A glutamine at the end of a helix stands out on this face of an acylphosphatase from Pseudomonadota. Beside it lie a strand with accessible backbone and several loops, one bearing an arginine. The binder is an antibody Fv. All structures here are computed, and whether a change helps, harms or preserves binding is likewise calculated, not measured.

Target sequence: MDSNSNAQARVARLIRVRGLVQGVGFRAACMRHARGLGIVGWVRNRSDGSVEALLLGAPELLDRMCAWLQGGVAGARVTGVEVEPAPLPDPAPSGFEMLPTR

Starting design: VH: QVQLVQSGAEVKKPGASVKVSCKASGYTFSFRMLNWVRQAPGQGLEWMGWIIPAVGLTNYAQKVQGRVTMTADTSTSTAYMDLRSLRSDDTAVYYCARDPLLSSLSSSSQYQVWGQGTTVTVSS VL: DIVMTQTPLSLSVTPGQPASISCKSSQSLDDGNGNSFLYWYLQKPGQPPQLLIYEASNRASGVPDRFSGSGSGTDFTLKISRVEAEDVGIYYCMQRPVIDSTFGQGTKVEIK

In silico complex, binder last:
Amino acid sequence: MDSNSNAQARVARLIRVRGLVQGVGFRAACMRHARGLGIVGWVRNRSDGSVEALLLGAPELLDRMCAWLQGGVAGARVTGVEVEPAPLPDPAPSGFEMLPTR
Amino acid sequence: QVQLVQSGAEVKKPGASVKVSCKASGYTFSFRMLNWVRQAPGQGLEWMGWIIPAVGLTNYAQKVQGRVTMTADTSTSTAYMDLRSLRSDDTAVYYCARDPLLSSLSSSSQYQVWGQGTTVTVSS
Amino acid sequence: DIVMTQTPLSLSVTPGQPASISCKSSQSLDDGNGNSFLYWYLQKPGQPPQLLIYEASNRASGVPDRFSGSGSGTDFTLKISRVEAEDVGIYYCMQRPVIDSTFGQGTKVEIK
Repeated sequence: MDSNSNAQARVARLIRVRGLVQGVGFRAACMRHARGLGIVGWVRNRSDGSVEALLLGAPELLDRMCAWLQGGVAGARVTGVEVEPAPLPDPAPSGFEMLPTR
Repeated sequence: QVQLVQSGAEVKKPGASVKVSCKASGYTFSFRMLNWVRQAPGQGLEWMGWIIPAVGLTNYAQKVQGRVTMTADTSTSTAYMDLRSLRSDDTAVYYCARDPLLSSLSSSSQYQVWGQGTTVTVSS
Repeated sequence: DIVMTQTPLSLSVTPGQPASISCKSSQSLDDGNGNSFLYWYLQKPGQPPQLLIYEASNRASGVPDRFSGSGSGTDFTLKISRVEAEDVGIYYCMQRPVIDSTFGQGTKVEIK
């Protein structure tokens, strides 16, 4: 098992993506991109129409992921990406998953 | 303070290329979407495209697709717009502008910033 | 592409009087959550554009309260309750709900 997730540099960030972001394949695209960068966590729809994600990874990788969210999902129309620090969850997620709407 | 400072005016002949630079300061350049917009003399604003510097993702207006390349050098916080095969109707002031994309929850509208503009004149 | 149509294209206003500018889009700009992908800019003579209104009705920081935006769907309005000399310039609406952003043709506001 490769521990290249770099636990010593890993942080958590809570993300809120606003705009026309539901019903456009956003969560699936987000999951694929996060997994390609080695980011763990989750993504879900919120009842207010936004998409929420928890991202765990090296700060540089999280910065690239958040930059990508602005325009990387072809069917979405993003008006904002809000980023907040979050406490590292215990236990840490082992992968990246889609969660039920909340 | 957020600033976008553009390169100086250019005079070109039809068929040439022009490369306009846009140097950013006062924010994390790599992670914010940057737009290019032009304005021909006496005309309205025309969006040309955007770039997300950290990931190199671009989207170009259909009218200039195939003739434009937008790039960024994150080490110098500088974006570039390269327009090829220039025609007289490419004569315009070219602006870079930070996208107003970010959320209003953090007063993101306060950070809408445009460069001073670069006049490009294409004449024989 | 979404076509943005502004009316009038030019407006000559006595100082202190109201002004109203219409922007119509060829497609709905609603985001499904009560917001609209519609922005208003002012370009003063010799200057780059500056943001006035974001998401149809929200004033940008530092914009006087004599400016107000309204509308939804395909119909939007910018109102200036009392035009002042510093309000001279060209007003543009812009949309962002699709891949390409587009601007209206502009409305030139000048003082009589």

Numbering is sequential along each chain. Binder residues are marked VH or VL, and unmarked residues belong to the target. At the start, VH F31, M33 and I52 gather around the helix carrying D63, A67 and Q70, while CDR-H3 lies by the T79–V83 strand. VL F37 covers G19, L20, R77 and T79, and VL R96 hydrogen-bonds to the V78 backbone.

The first variant is VH R32K/L102Y. VH R32 in CDR-H1 grazes Q70, and VH L102 in CDR-H3 skims T79, G80 and V81. Our model suggests that the pair enhances recognition of the target, and it becomes the current lead. VH K32 still grazes Q70, but VH Y102 pairs backbone to backbone with T79 and V81 and packs against G80 and E82. VH S104 gains a hydrogen bond to the V83 backbone. Better seating along the strand may explain the gain, though neither change is tested alone.

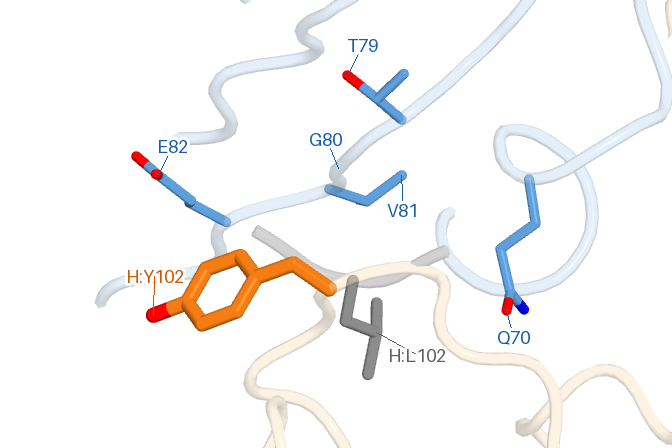
VH L102Y beside Q70 and T79–E82, with the old side chain gray, the new one orange and target residues blue. Dashes in these pictures mark polar contacts in a single prediction; the text goes by what most predictions agree on, which may be fewer bonds.

VH F31L/Y102L replaces the CDR-H1 phenylalanine, which contacts D63, A67 and Q70, and the tyrosine on the strand. Once these changes are introduced, the predicted interaction persists essentially unaltered, so the lead stays. VH L31 loses A67 but keeps its backbone bond to Q70. VH L102 packs against Q70, and the strand bonds of VH 102 and 104 disappear. That this costs so little cautions against crediting the tyrosine alone for the earlier gain.

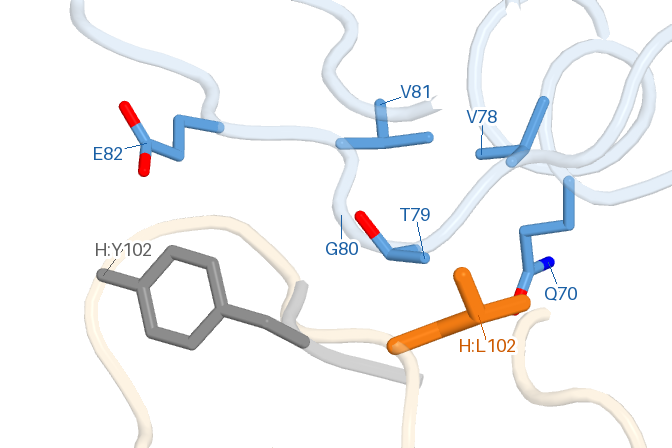
VH Y102L with Q70 and V78–E82.

VH F31L/L101F combines the same CDR-H1 change with one at VH L101, which nestles among Q70, V78, T79 and G80. Benchmarked against the current lead, this variant ranks about equally for predicted binding and is not adopted. VH F101 retains Q70 and T79, although several CDR-H3 bonds to the strand go. A different large hydrophobic side chain seems tolerable here.

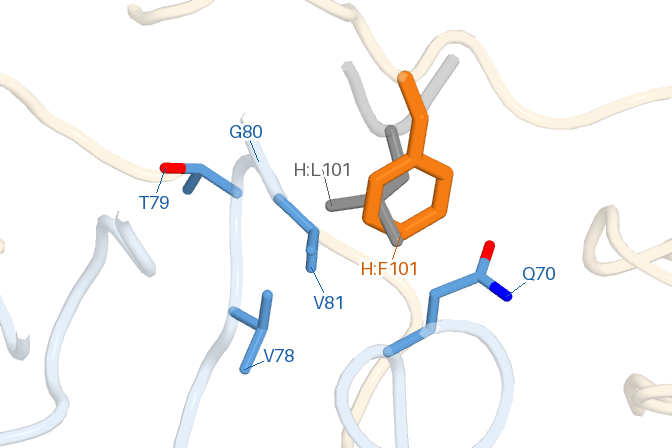
VH L101F with Q70 and V78–V81.

VH S103K alters a CDR-H3 serine that only brushes V81. Under this change, computed affinity hardly moves, and the lead is kept. VH K103 pairs its backbone with V81 and V83 and packs against E82, while VH Y102 gives up its V81 bond. The loop appears to trade one set of strand bonds for another.

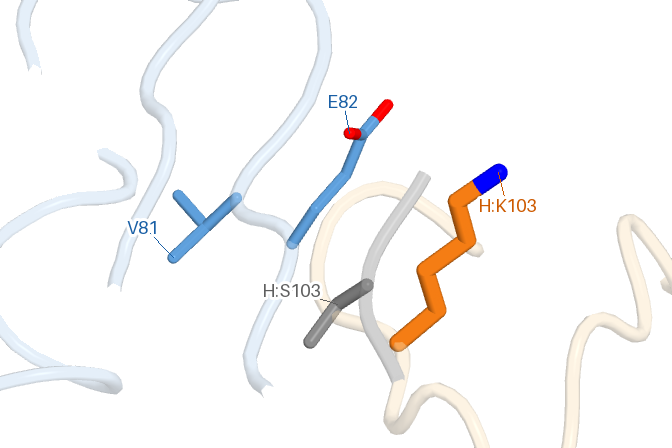
VH S103K beside V81 and E82.

VH L101T with VL R96E changes the leucine between Q70 and the strand, and the CDR-L3 arginine that hydrogen-bonds with R77 and V78 through backbone atoms. If you make both changes, predicted binding goes down sharply. The variant is dropped, and no reliable pose emerges from which to read contacts. Lost hydrophobic bulk and reversed charge are both possible causes.

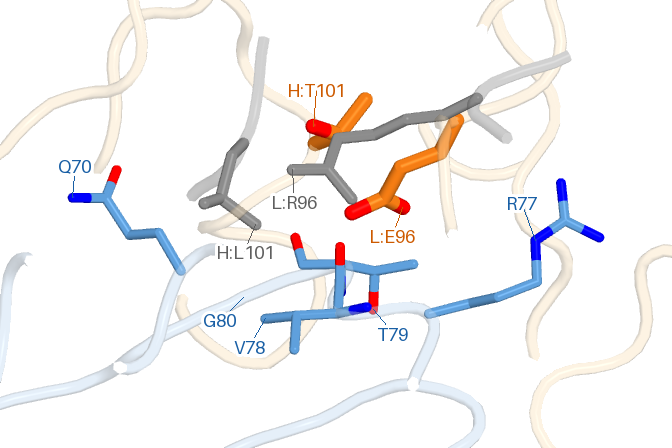
VH L101T and VL R96E laid onto the earlier design's pose, with Q70 and R77–G80.

VL D31N/Q95L changes a CDR-L1 aspartate resting against G19 and a CDR-L3 glutamine hydrogen-bonded to R77. In comparison to the current lead, this binder shows a large loss of predicted affinity and is set aside. VL N31 just reaches R18, VL L95 has no stable contact, and CDR-H3 loses some hold on the strand. Removing an acid and a polar partner near target arginines may be unfavorable, but the two effects cannot be separated.

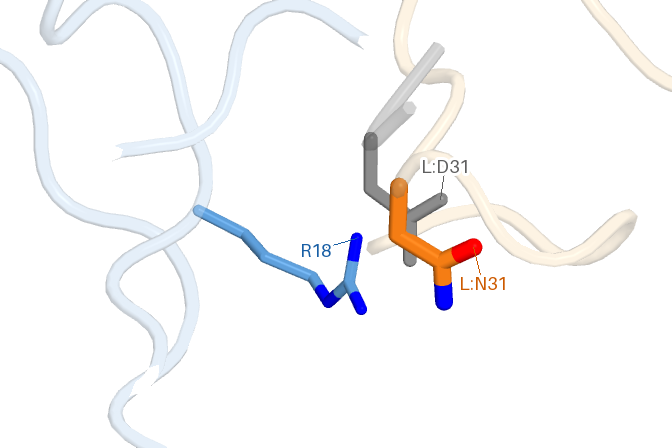
VL D31N near R18, with the old binder laid onto the new pose.

VH A54G removes the methyl group of a CDR-H2 alanine that shares a backbone hydrogen bond with R64. Our model suggests that this does not appreciably affect recognition, and the alanine stays. VH G54 merely grazes R64, so neither the methyl nor the bond seems important.

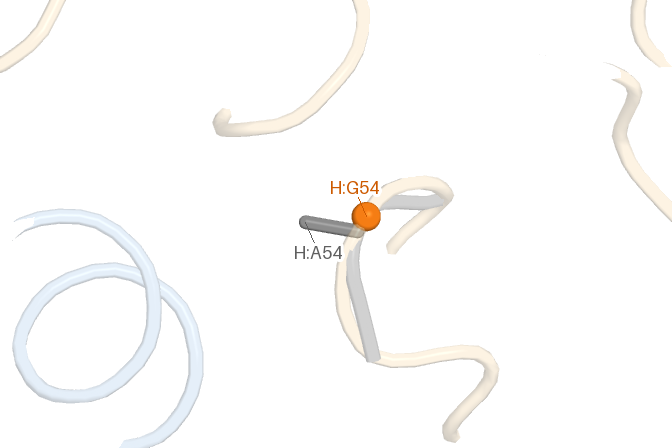
VH A54G, with no target residue close enough to be drawn.

VL N33Y/P97L changes a CDR-L1 asparagine that bonds to the G19 backbone and packs against G49, and a CDR-L3 proline with no stable target contact. Once the pair is introduced, the modelled interaction strengthens greatly, and this becomes the current lead. VL Y33 hydrogen-bonds to Q22 and lies against D48 and G49, as suits a long ring with a polar tip. VL L97 lightly touches L20 and R77, and VL R96 now packs against R77 despite their like charges. The VL D31 contact with G19 and the VL Q95 bond to R77 vanish, so neither is indispensable. Wider loop coverage and a reshaped CDR-L3 could both contribute.

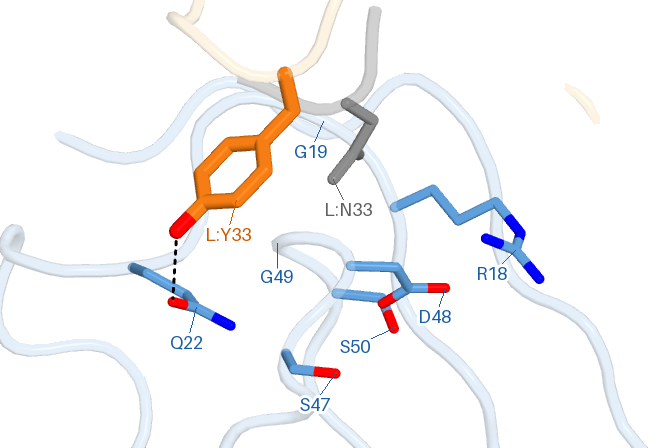
VL N33Y among R18, G19, Q22 and S47–S50.

VH L101T with VL R96Y revisits the leucine packed between Q70 and the strand, and the arginine engaging R77 and the V78 backbone. Benchmarked against the current lead, the variant ranks far lower for predicted binding and is discarded. VH T101 only skims T79 and G80, VL Y96 only skims R77, V78 and T79, and VH Y102 loses its strand bonds. Both chains seem to loosen their grip on the same stretch of target.

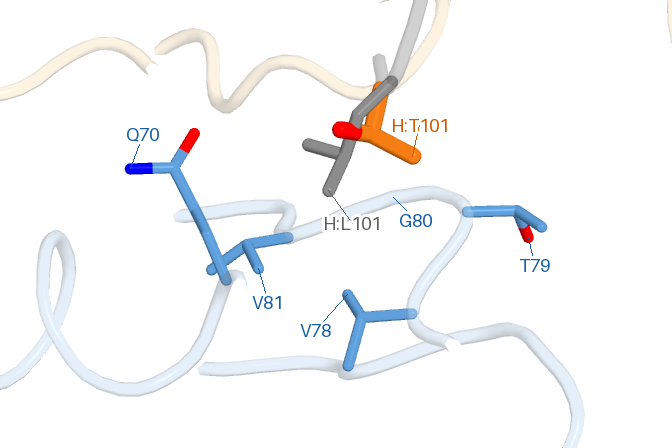
VH L101T with Q70 and V78–V81.

VL L97S replaces the leucine that lightly touches L20 and R77. Under this single change, computed affinity moves steeply downward, so the leucine stays. VL S97 just brushes R77, while the backbone bonds from VL R96 to R77 and VH M33 to Q70 are lost. The leucine's sparse contacts do not explain so large an effect. It may help hold CDR-L3 in shape.

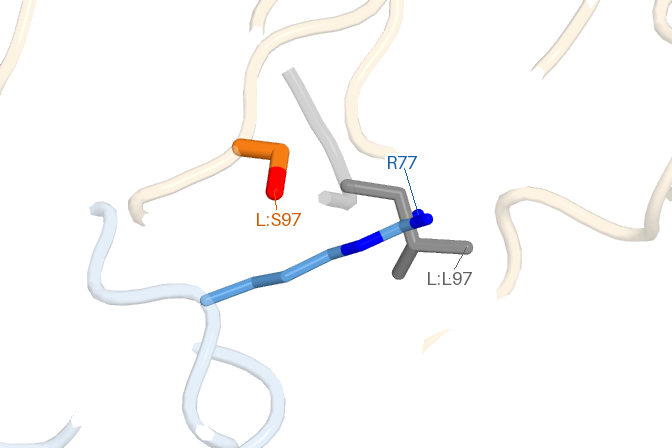
VL L97S near R77, with the old binder laid onto the new pose.

VH A54W with VL R96Q changes the alanine bonded to R64 and the arginine lying against R77 and V78. If you make these changes, predicted binding goes down heavily, and the lead stands. The complex cannot be placed with confidence. Tryptophan may crowd the helix, and glutamine may be too short to stand in for arginine, but neither idea is tested separately.

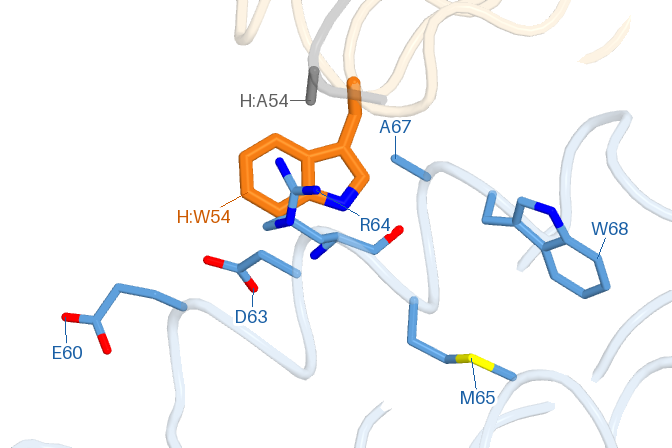
VH A54W laid onto the earlier design's pose, with E60, D63, R64, M65, A67 and W68.

VL I99L swaps a CDR-L3 isoleucine that has no stable target contact for its isomer. In comparison to the current lead, this binder shows a gain in predicted affinity and takes its place. VL L99 only grazes R77, which hardly accounts for the gain. Moving the side-chain branch away from the backbone may let the loop settle better.

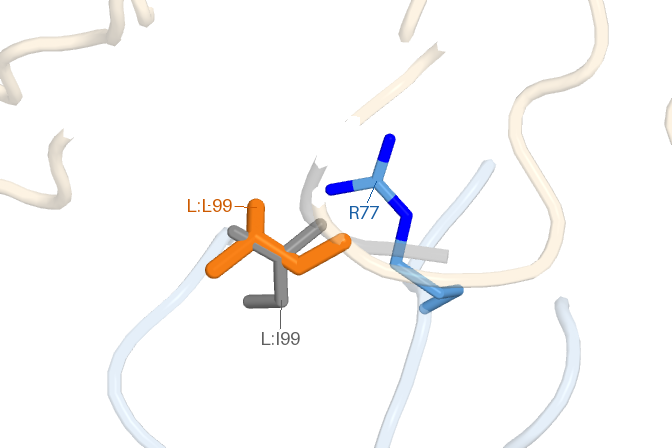
VL I99L near R77.

VH Y102D/S104Y alters the tyrosine paired with T79 and V81 and the serine bonded to the V81 and V83 backbone. Our model suggests that the pair severely hinders recognition, and it is not kept. VH D102 scarcely reaches V81, and VH Y104 lies against D63 on the helix. Losing strand bonds was tolerated earlier, so an acid near E82 or excess bulk at VH 104 may be the added burden.

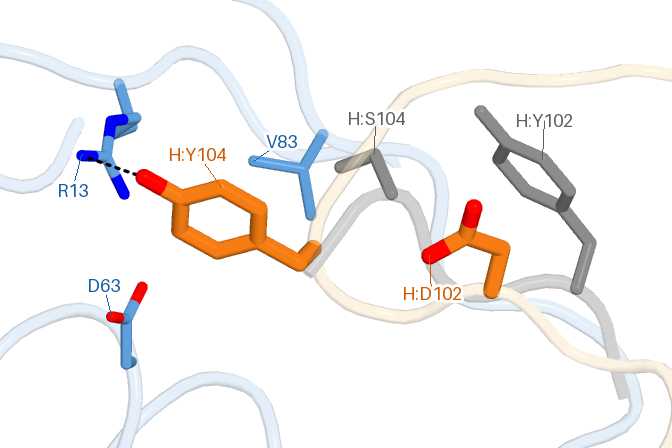
VH Y102D/S104Y with R13, D63 and V83, the old binder laid onto the new pose.

VH L101T now comes alone, replacing the leucine that contacts Q70, V78 and T79. Once it is introduced, the predicted interaction weakens, and the leucine stays. VH T101 keeps V78 and T79 but loses Q70, and VH Y102 loses its strand bonds. Leucine and phenylalanine both reach Q70, so threonine is probably too short to bridge helix and strand. The steeper losses in the earlier pairings hint that VL R96 also matters, although those arose in other leads.

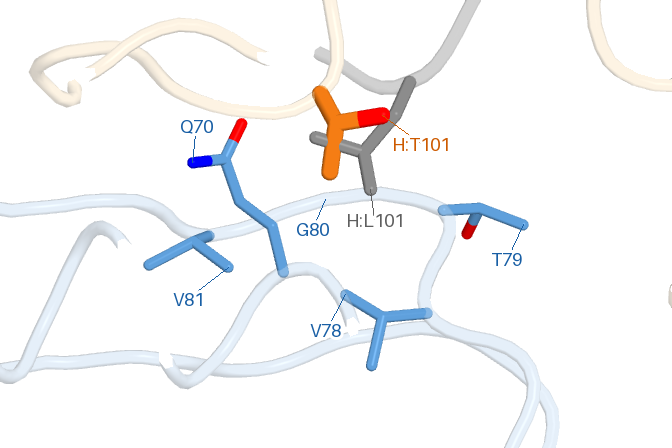
VH L101T beside Q70 and V78–V81.

VL F37A/L97F changes the CDR-L1 ring covering G19, L20 and T79, and the leucine by L20 and R77. Benchmarked against the current lead, this variant ranks much lower for predicted binding and is dropped. VL A37 retains only a faint T79 contact. VL F97 packs against L20, but VL R96 loses its backbone bond to R77. The new ring apparently cannot replace the old one, and it may itself disturb CDR-L3.

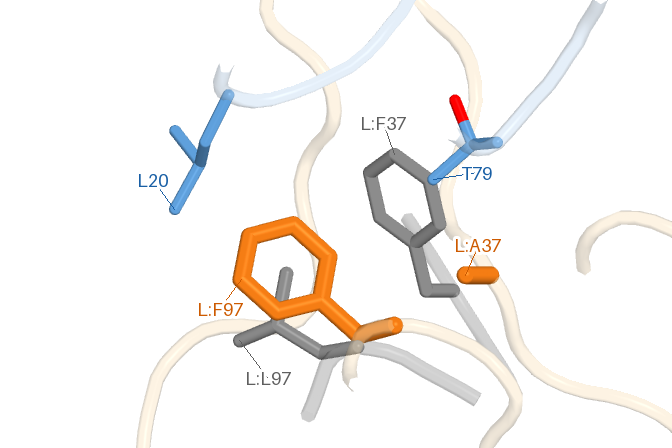
VL F37A/L97F with L20 and T79, the old binder laid onto the new pose.

VH L57T/L105Y changes a CDR-H2 leucine skimming W68, G71 and G72, and a CDR-H3 leucine packed against C66 and V83. Under this pair, computed affinity moves far downward, leaving the lead unchanged. VH T57 still brushes W68 and G71, and VH Y105 keeps V83 but loses C66. Tyrosine may fit poorly between helix and strand, though these modest contact changes leave the size of the loss unexplained.

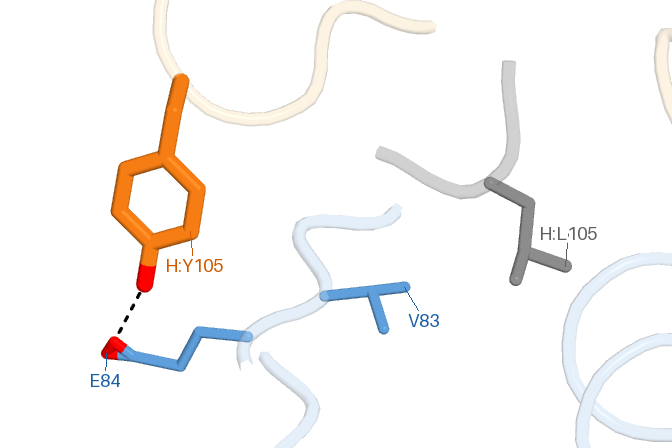
VH L105Y with V83 and E84, the old binder laid onto the new pose.

The best design overall carries VH R32K/L102Y and VL N33Y/P97L/I99L. Its predicted binding is far better than the start's, and its interface is modelled with confidence.

Final design: VH: QVQLVQSGAEVKKPGASVKVSCKASGYTFSFKMLNWVRQAPGQGLEWMGWIIPAVGLTNYAQKVQGRVTMTADTSTSTAYMDLRSLRSDDTAVYYCARDPLYSSLSSSSQYQVWGQGTTVTVSS VL: DIVMTQTPLSLSVTPGQPASISCKSSQSLDDGYGNSFLYWYLQKPGQPPQLLIYEASNRASGVPDRFSGSGSGTDFTLKISRVEAEDVGIYYCMQRLVLDSTFGQGTKVEIK

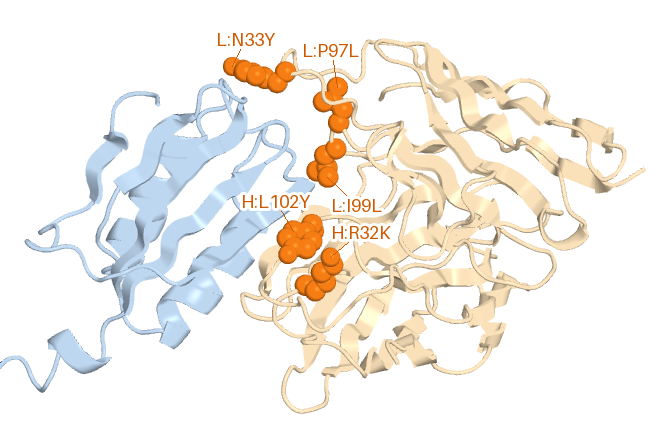
The whole final complex, with the target pale blue, the binder pale orange and side chains that differ from the start as orange spheres.

The predictions favor a binder that spans the helix, the strand and the neighboring loops. On VH, they favor a large hydrophobic residue at 101 bridging Q70 and T79, with F31 and M33 making backbone bonds to Q70. CDR-H3 runs along T79–V83, with tyrosine or leucine at 102, serine at 104 and leucine at 105 against C66 and V83. On VL, they favor leucines at 97 and 99, the best-supported choices despite their light contacts. Evidence from paired changes also supports tyrosine at 33 reaching Q22, phenylalanine at 37 over G19 and L20, and arginine at 96 bonding to the V78 backbone.

The predictions argue most directly against threonine at VH 101 and serine at VL 97. With less certainty about which change is responsible, they also disfavor replacing VL R96, shrinking VL F37, making VL D31N/Q95L, placing an acid at VH 102, or adding bulky rings at VH 54, 104 or 105.